# Nanobody mutations against a cupin domain-containing protein

The target was a cupin domain-containing protein from Pseudomonadota.

Target sequence: MTFETRLFDVGMDALRQSHLRNEQVFDLVPGQNKDIWQSFNAEGGVPFYPAPGSTLFRFFILSPPDEALTADDWEGIADQFFTQSGIEHCRVDTSRHPLMHATPTEDCVMLLSGHAQLILDKGEPVELRPFDVVRQRKTNHSWVNLGPGPAVFISLMHGVR

Starting nanobody, numbered sequentially along the chain: QVKLQESGGGLVQPGESLTLSCAVSVRDSIIIETGWYRQAPGKQREMVASIKIRGKTNYLDSVKGRFTVSRDNTKNTVKLQMNSLKPEDTAIYYCNARTFGGGTTRDYWGQGTQVTVSS

Co-folded model of the target and the binder:
């Protein structure tokens, strides 16, 4: 299952008249982050999150979890997730979910479609409906798709100290 | 995504050994299980041996003690050591990888390699 998004790049000519510079089409696939725009690339960022002062505009899609996965499977998945993403330092407390993480960012994350939960260190999971927005800064969390279809998120991440 | 390429099949005599190898190329996914399936003429494809991400193995009962699955994480290869081969082991052997991404799992298959044990 795939979704599409289009990026219309608009600019000005020498006479300061606006015009369309370019149109890009991005295929959105579950399990793949699709970074639409980043304000600049600088030291201190990694592919998973932007450097301090930089802003990243990202789509991500989660499928409903496969219920056949065992606890052993999840431990292996978690180990590889943190290693492959280069974010082992973001693995602060996974007691409530194997993929919980905290990045040095301030985020606004919106659920565009589907049904999901936000898991935090305390309290009940926060149930999310389409167009709900989560604002967070450096908070330990995980996203869980409640099904039955894909959960589509858009995220604006700003790197912080 | 995931690409799988098998090698090592062939024709052997009963009691001989073969080693199958599968090169696994992965992008943007986590491999949670790799292994080998086989399909003999007129039969359903069946799991022969698998190895999970943390090393747990599973075997078809009829091959236990004769076949050994192993994985080299450095080279991203999975191997099937087949000892004491019997005519009933004759089949096309397929490499399989089960991946995790975006919250769910997906299976990938190689093209298959023929193993023939003469009767």
């Amino acid at each position: 299952m795939t979704f599409e998004t289009r990026l219309f790049d608009v600019g000005m000519d020498a006479l300061r008249q606006s015009h369309l510079r370019n149109e890009q089409v991005f295929d959105l696939v579950p399990g793949q982050n699709k970074d639409i725009w980043q304000s600049f690339n600088a030291e201190g960022g990694v592919p998973f999150y932007p450097a301090p002062g930089s802003t990243l505009f990202r789509f991500f899609i989660l499928s409903p979890p496969d219920e056949a996965l065992t606890a052993d499977d999840w431990e292996g998945i978690a180990d590889q997730f943190f290693t492959q993403s280069g974010i082992e330092h973001c693995r602060v407390d996974t007691s409530r979910h194997p993929l919980m993480h905290a990045t040095p960012t301030e985020d606004c994350v919106m659920l565009l479609s589907g049904h999901a939960q936000l898991i935090l260190d305390k309290g009940e999971p926060v149930e999310l409906r389409p167009f709900d927005v989560v604002r967070q800064r450096k908070t330990n969390h995980s996203w869980v798709n409640l099904g039955p279809g894909p959960a589509v998120f858009i995220s604006l991440m700003h790197g912080v100290r | 995504q995931v690409k799988l390429q098998e090698s090592g099949g062939g024709l052997v005599q009963p009691g001989e050994s073969l080693t199958l190898s599968c090169a696994v190329s992965v992008r943007d996914s986590i491999i949670i299980e790799t292994g080998w399936y086989r399909q003999a003429p007129g039969k359903q494809r069946e799991m022969v041996a698998s190895i999970k991400i943390r090393g747990k193995t599973n075997y078809l009962d009829s091959v236990k003690g004769r076949f050994t699955v192993s994985r080299d994480n450095t080279k991203n290869t999975v191997k099937l050591q087949m000892n004491s081969l019997k005519p009933e082991d004759t089949a096309i052997y397929y490499c399989n990888a089960r991946t995790f991404g975006g919250g769910t799992t997906r299976d990938y298959w190689g093209q298959g390699t023929q193993v023939t044990v003469s009767s």

All structures and binding effects described here were computed, not measured.

## Phe100Trp

The first mutation replaced Phe100 in the binder's CDR3, which lay against target residues Leu69, Trp74 and Ile77. Phe100Trp was predicted to improve binding, and the variant became the template for further mutations. Tryptophan kept the contacts with Trp74 and Ile77 and reached the target's Leu99 in place of Leu69. Its larger ring system probably covered this hydrophobic patch more fully.

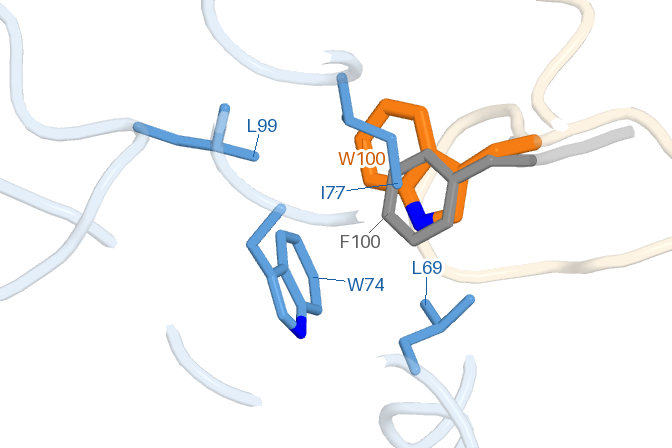
Phe100Trp is shown with the old side chain in gray, the new one in orange, and target residues Leu69, Trp74, Ile77 and Leu99 in blue. These views use one predicted model apiece and draw its polar contacts as dashes; only those that persist from model to model count as bonds in the text.

## Thr34Leu, Trp100Tyr and Gly101Val

In the template, Thr34 of CDR1 made no lasting target contact, Trp100 occupied the hydrophobic patch, and Gly101 grazed the target's Gly31. Together, these mutations were predicted to be neutral and were not kept. Leu34 stayed clear of the target, Tyr100 contacted the same residues as the original phenylalanine, and Val101 settled against Gly31. Gains and losses may have cancelled, but they could not be separated.

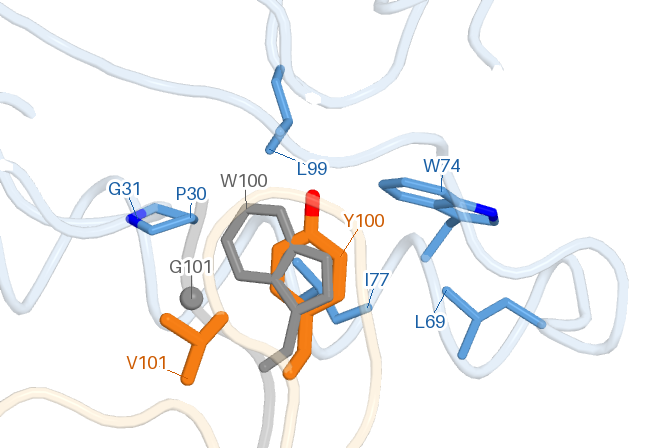
Trp100Tyr and Gly101Val are shown with target residues Pro30, Gly31, Leu69, Trp74, Ile77 and Leu99.

## Ser29His, Arg54Lys and Gly103Leu

Ser29 in CDR1 only brushed the target's Gln84, as Gly103 in CDR3 did its Ser63 to Asp66 loop. Arg54 in CDR2 formed salt bridges with target residues Asp72, Glu75 and Asp79. The triple variant scored below the template and was dropped. His29 remained peripheral, Lys54 lost Asp72, and Leu103 pressed against the target's Pro30, Gly31 and Ser63. Binder Thr104 also lost its hydrogen bond to Ser63, so leucine may have disturbed the loop, although no mutation was isolated here.

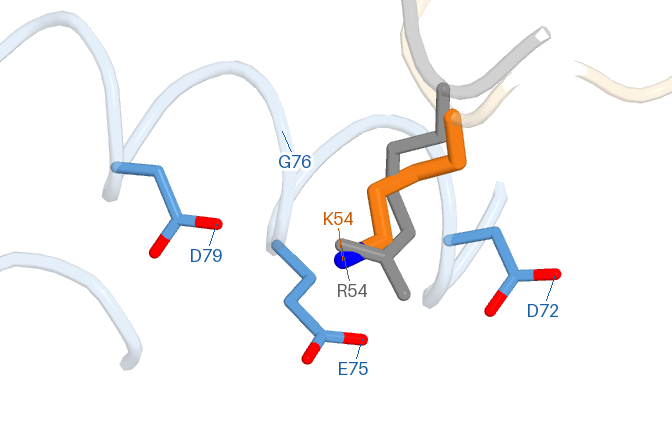
Arg54Lys is shown with target residues Asp72, Glu75, Gly76 and Asp79.

## Lys52Asp

Lys52 in CDR2 rested against the target's Asp73 and formed a salt bridge with it. With aspartate there, predicted affinity decreased sharply, and the mutation was rejected. The variant could not be placed reliably on the target, so its contacts were unknown. Reversing the charge probably turned attraction to this acidic helix into repulsion.

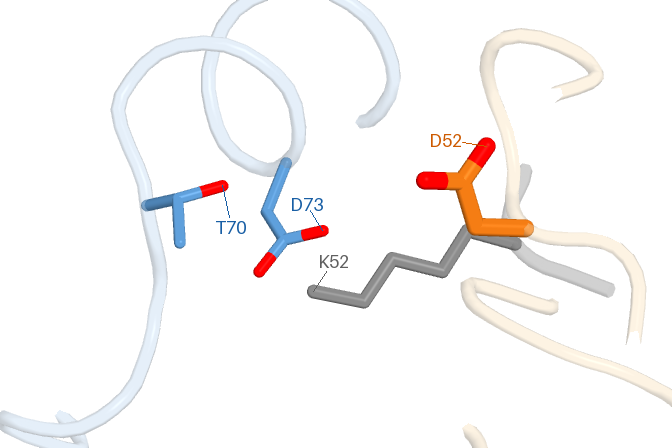
Lys52Asp is shown with target residues Thr70 and Asp73.

## Gly101Thr

Gly101 in CDR3 made only glancing contact with the target's Gly31. The threonine variant was predicted to bind better and became the template. Thr101 fitted against Gly31, suggesting that a small side chain filled space that glycine had left empty. Its branching may also have restrained the loop.

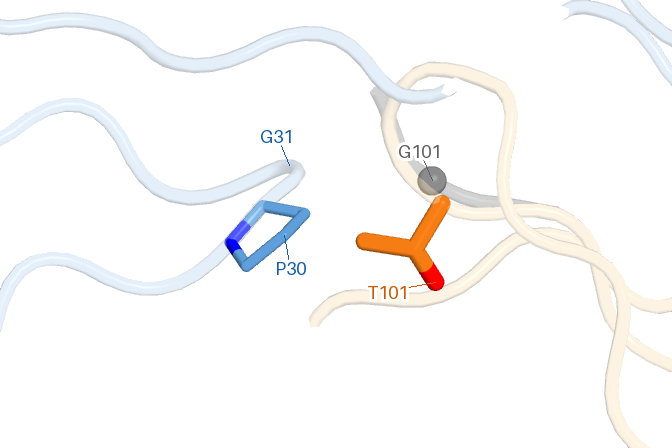
Gly101Thr is shown with target residues Pro30 and Gly31.

## Ile32Val, Thr57Ile and Thr104Gly

Ile32 in CDR1 touched the target's Ile77, Thr57 in CDR2 had no persistent contact, and Thr104 in CDR3 hydrogen-bonded to the target's Ser63. This combination was predicted to be beneficial, and all three mutations entered the template. Val32 touched the target's Asp73 as well as Ile77, while Ile57 remained outside the interface. Gly104 made backbone hydrogen bonds with target residues Ser63 and Pro64.

Nearby, binder Thr101 shifted its packing from the target's Gly31 to Pro30, and binder Asp28 gained a backbone hydrogen bond to the target's Gln32. Glycine may have let CDR3 settle differently, but the credit belonged to the set as a whole.

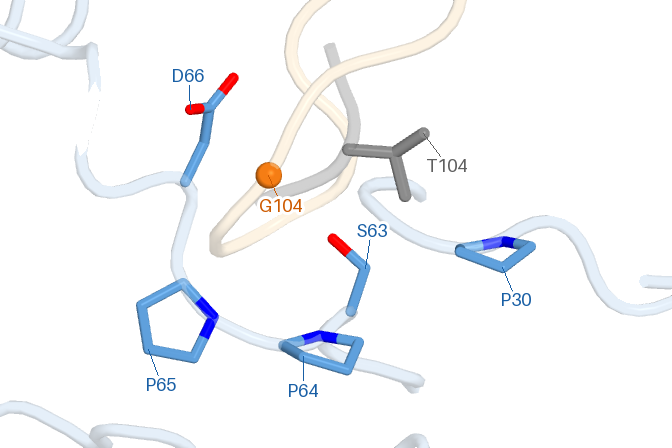
Thr104Gly is shown with target residues Pro30, Ser63, Pro64, Pro65 and Asp66.

## Lys52Arg

The binder's Lys52 still paired with the target's Asp73. Arginine left predicted affinity essentially unchanged, so lysine stayed. Arg52 formed the same salt bridge. Taken with the aspartate variant, this suggested that positive charge mattered more here than the shape of the group carrying it.

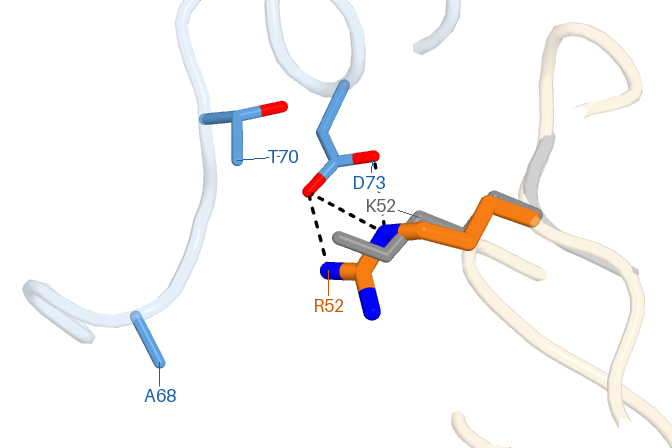
Lys52Arg is shown with target residues Ala68, Thr70 and Asp73.

## Trp100Tyr, Thr101Ile and Gly103Leu

All three positions lay in CDR3. Trp100 contacted the target's Trp74, Ile77 and Leu99. Thr101 touched its Pro30 and hydrogen-bonded to Gly31 and Ser63, and the Gly103 backbone bonded to its Ser63 and Asp66. The mutations were predicted to impair binding severely and were discarded.

Tyr100 traded Leu99 for Leu69, while Ile101 and Leu103 lost their predecessors' hydrogen bonds and only skimmed the target. Binder Gly104 also lost its bond to the target's Pro64. Disruption of this largely backbone-mediated network was a likely cause, although the individual contributions were unresolved.

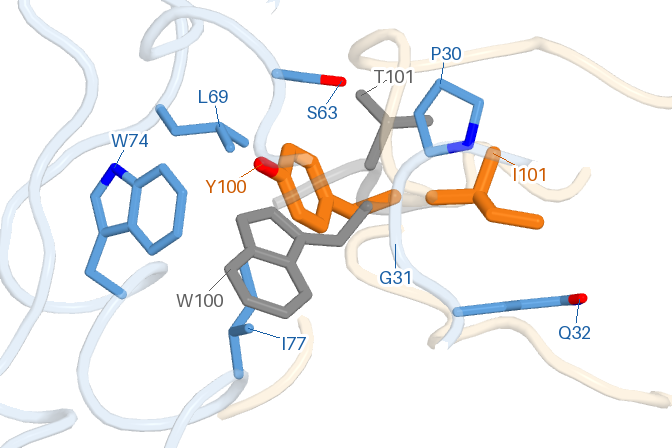
Trp100Tyr and Thr101Ile are shown with target residues Pro30, Gly31, Gln32, Ser63, Leu69, Trp74 and Ile77.

## Val32Arg

Val32 in CDR1 sat against the target's Asp73 and Ile77. The arginine variant scored far below the template and was set aside. Arg32 gained a salt bridge with Asp73 and touched the target's Leu69, but lost Ile77. Binder Gly103 and Gly104 also lost their hydrogen bonds to the target's Ser63. The new ion pair apparently could not compensate for lost hydrophobic contact and a disturbed CDR3.

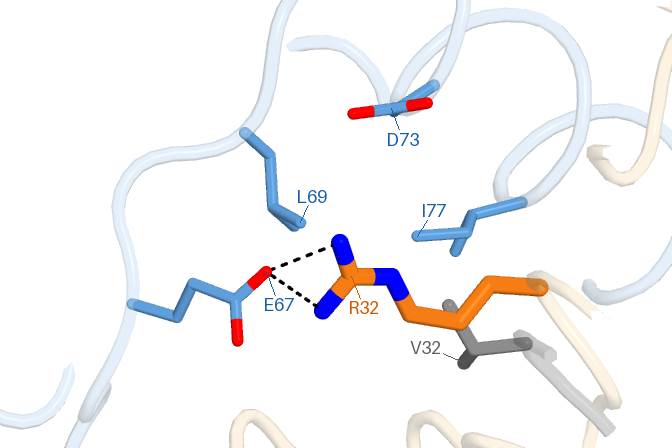
Val32Arg is shown with target residues Glu67, Leu69, Asp73 and Ile77.

## Arg54Leu

Arg54 in CDR2 lay along the target's Asp72, Glu75 and Gly76, with salt bridges to Asp72 and Asp79. Leucine was predicted to be deleterious and was not adopted. Leu54 covered the same residues but formed no salt bridges. A nonpolar side chain probably suited this acidic surface poorly because it offered the carboxylates no partner.

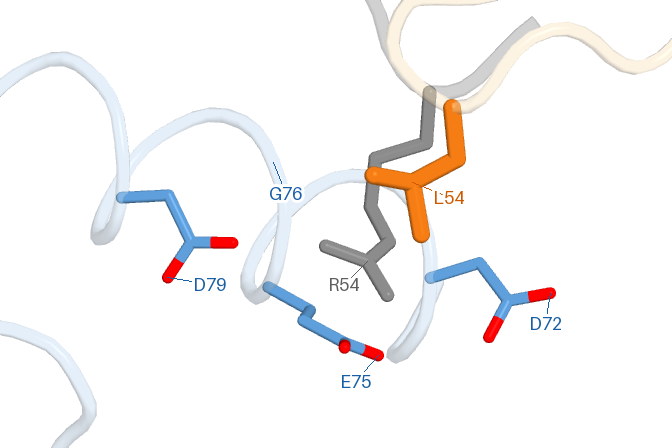
Arg54Leu is shown with target residues Asp72, Glu75, Gly76 and Asp79.

## Arg54His

Histidine was tried next in place of the binder's Arg54, the partner of the target's Asp72 and Asp79. This variant scored about level with the template, which was retained. His54 lost the salt bridges but touched the target's Asp72 and Asp73 and hydrogen-bonded to the latter. A polar interaction with the acidic helix thus seemed sufficient, even without a full positive charge.

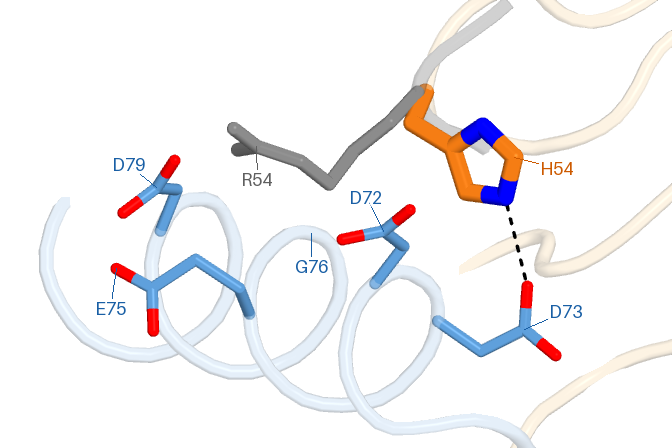
Arg54His is shown with target residues Asp72, Asp73, Glu75, Gly76 and Asp79.

## Val32Asn

Asparagine replaced the binder's Val32, which contacted the target's Asp73 and Ile77. Predicted affinity decreased, so valine stayed. Asn32 touched the same residues, and its own contacts therefore did not explain the result, although binder Ile53 lost contact with Ile77. A polar amide was plausibly a poorer neighbor for the hydrophobic Ile77 than valine had been.

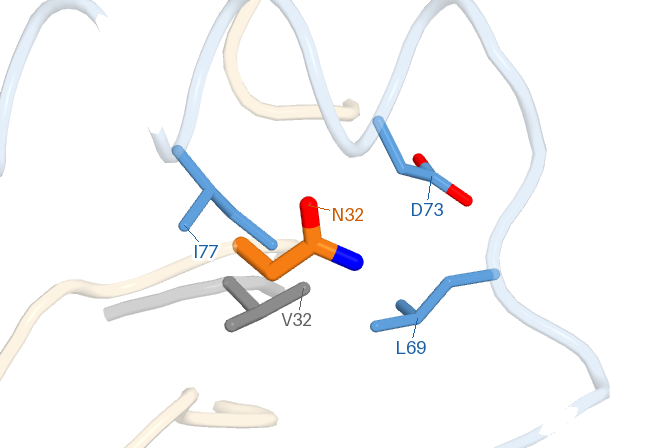
Val32Asn is shown with target residues Leu69, Asp73 and Ile77.

## Gly104Asn

The backbone of Gly104 in CDR3 hydrogen-bonded to the target's Ser63 and Pro64. The asparagine variant was predicted to bind worse and was dropped. Asn104 kept the bond to Pro64 but lost Ser63, and binder Thr101 lost its backbone pairing with Ser63 too. Adding a side chain probably shifted the loop away from its preferred fit.

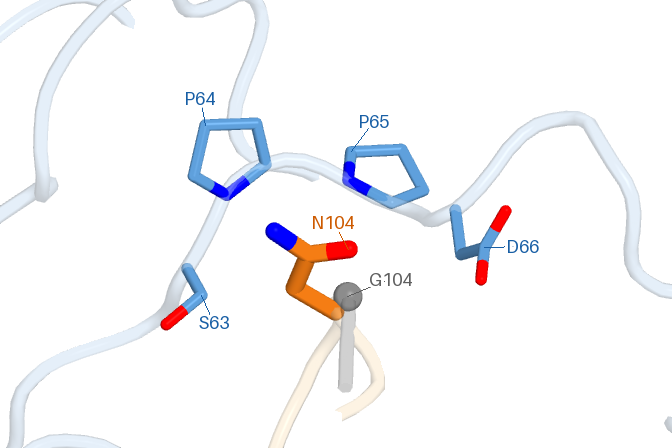
Gly104Asn is shown with target residues Ser63, Pro64, Pro65 and Asp66.

## Gly103Glu

The neighboring Gly103 used its backbone to bond with the target's Ser63 and Asp66. Glutamate was predicted to impair binding and was not carried forward. Glu103 lost these bonds and lay against the target's Leu62 instead. Both earlier variants containing Leu103 had also scored below their templates, consistent with a bulky side chain hindering the close approach of the backbones.

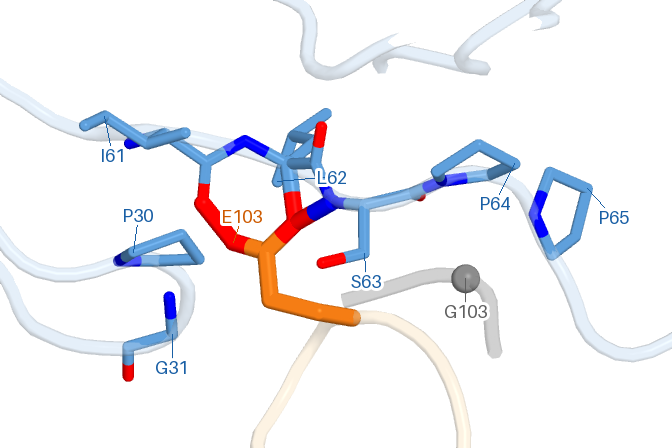
Gly103Glu is shown with target residues Pro30, Gly31, Ile61, Leu62, Ser63, Pro64 and Pro65.

## Ile53Asn

Ile53 in CDR2 lay across target residues Asp73, Gly76, Ile77 and Gln80. The mutation was predicted to be neutral, and isoleucine remained. Asn53 only brushed Gly76 and Gln80, while binder Ile31 gained a backbone hydrogen bond to Gln80. Either the isoleucine had contributed little despite its contacts, or the new bond offset their loss.

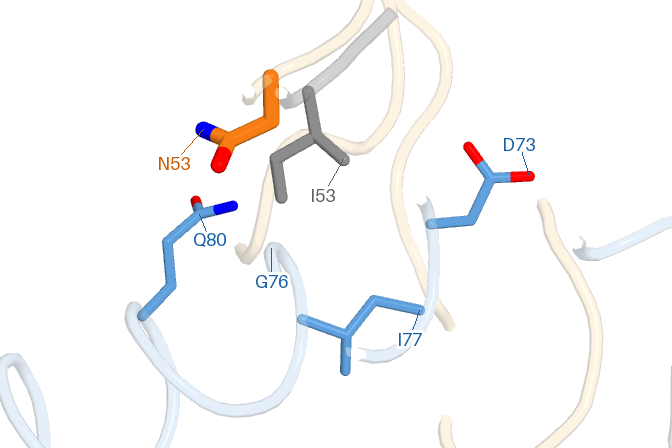
Ile53Asn is shown with target residues Asp73, Gly76, Ile77 and Gln80.

## Arg54Lys

Lysine was now tested alone in place of the binder's Arg54, which bridged to the target's Asp72 and Asp79. Predicted affinity hardly changed, and the template kept arginine. Lys54 lay along the same stretch of helix and formed a salt bridge with the target's Glu75 instead, suggesting that the acidic partners were interchangeable. The earlier decline with Ser29His, Arg54Lys and Gly103Leu therefore probably arose from the other mutations.

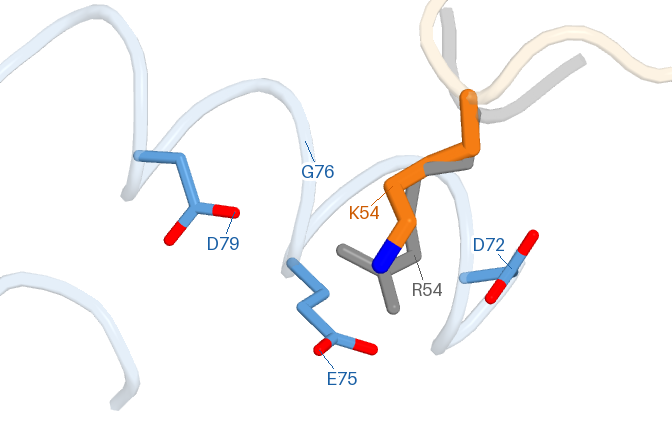
Arg54Lys is shown as a single mutation with target residues Asp72, Glu75, Gly76 and Asp79.

## The final design and what the predictions favored

The best design carried Ile32Val, Thr57Ile, Phe100Trp, Gly101Thr and Thr104Gly. It was predicted to bind far better than the starting nanobody, and its interface was modelled with confidence.

Final sequence: QVKLQESGGGLVQPGESLTLSCAVSVRDSIIVETGWYRQAPGKQREMVASIKIRGKINYLDSVKGRFTVSRDNTKNTVKLQMNSLKPEDTAIYYCNARTWTGGGTRDYWGQGTQVTVSS

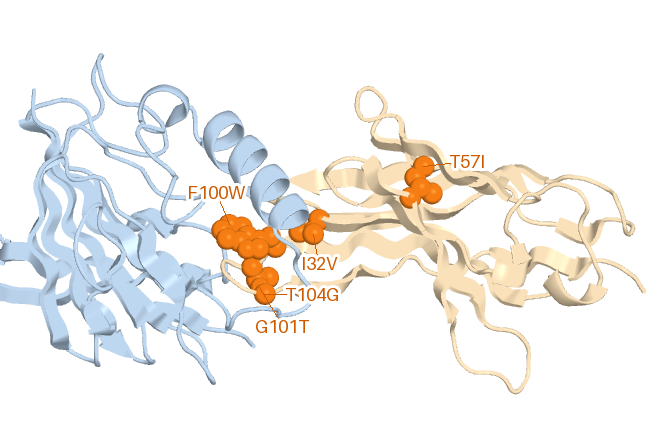
The whole final complex is shown with the target in pale blue, the binder in pale orange, and side chains that differ from the start as orange spheres.

On the target's hydrophobic patch around Trp74, Ile77 and Leu99, the predictions favored tryptophan at binder position 100 and a compact nonpolar residue, such as valine, at position 32. Binder Ile30 extended this contact to the target's Phe81 but was never varied.

Along the acidic helix, they favored lysine or arginine at binder position 52, opposite the target's Asp73. Position 54 accepted arginine, lysine or histidine, each able to interact with a carboxylate, and position 53 tolerated either isoleucine or asparagine.

Against the target's loops at Pro30 to Gly31 and Ser63 to Asp66, they favored threonine at binder position 101 and glycines at 103 and 104, which allowed close backbone hydrogen bonding. The changes to avoid, according to these predictions, were negative charge at binder position 52, a purely nonpolar side chain at 54, a polar or long charged one at 32, and added bulk at 103 or 104.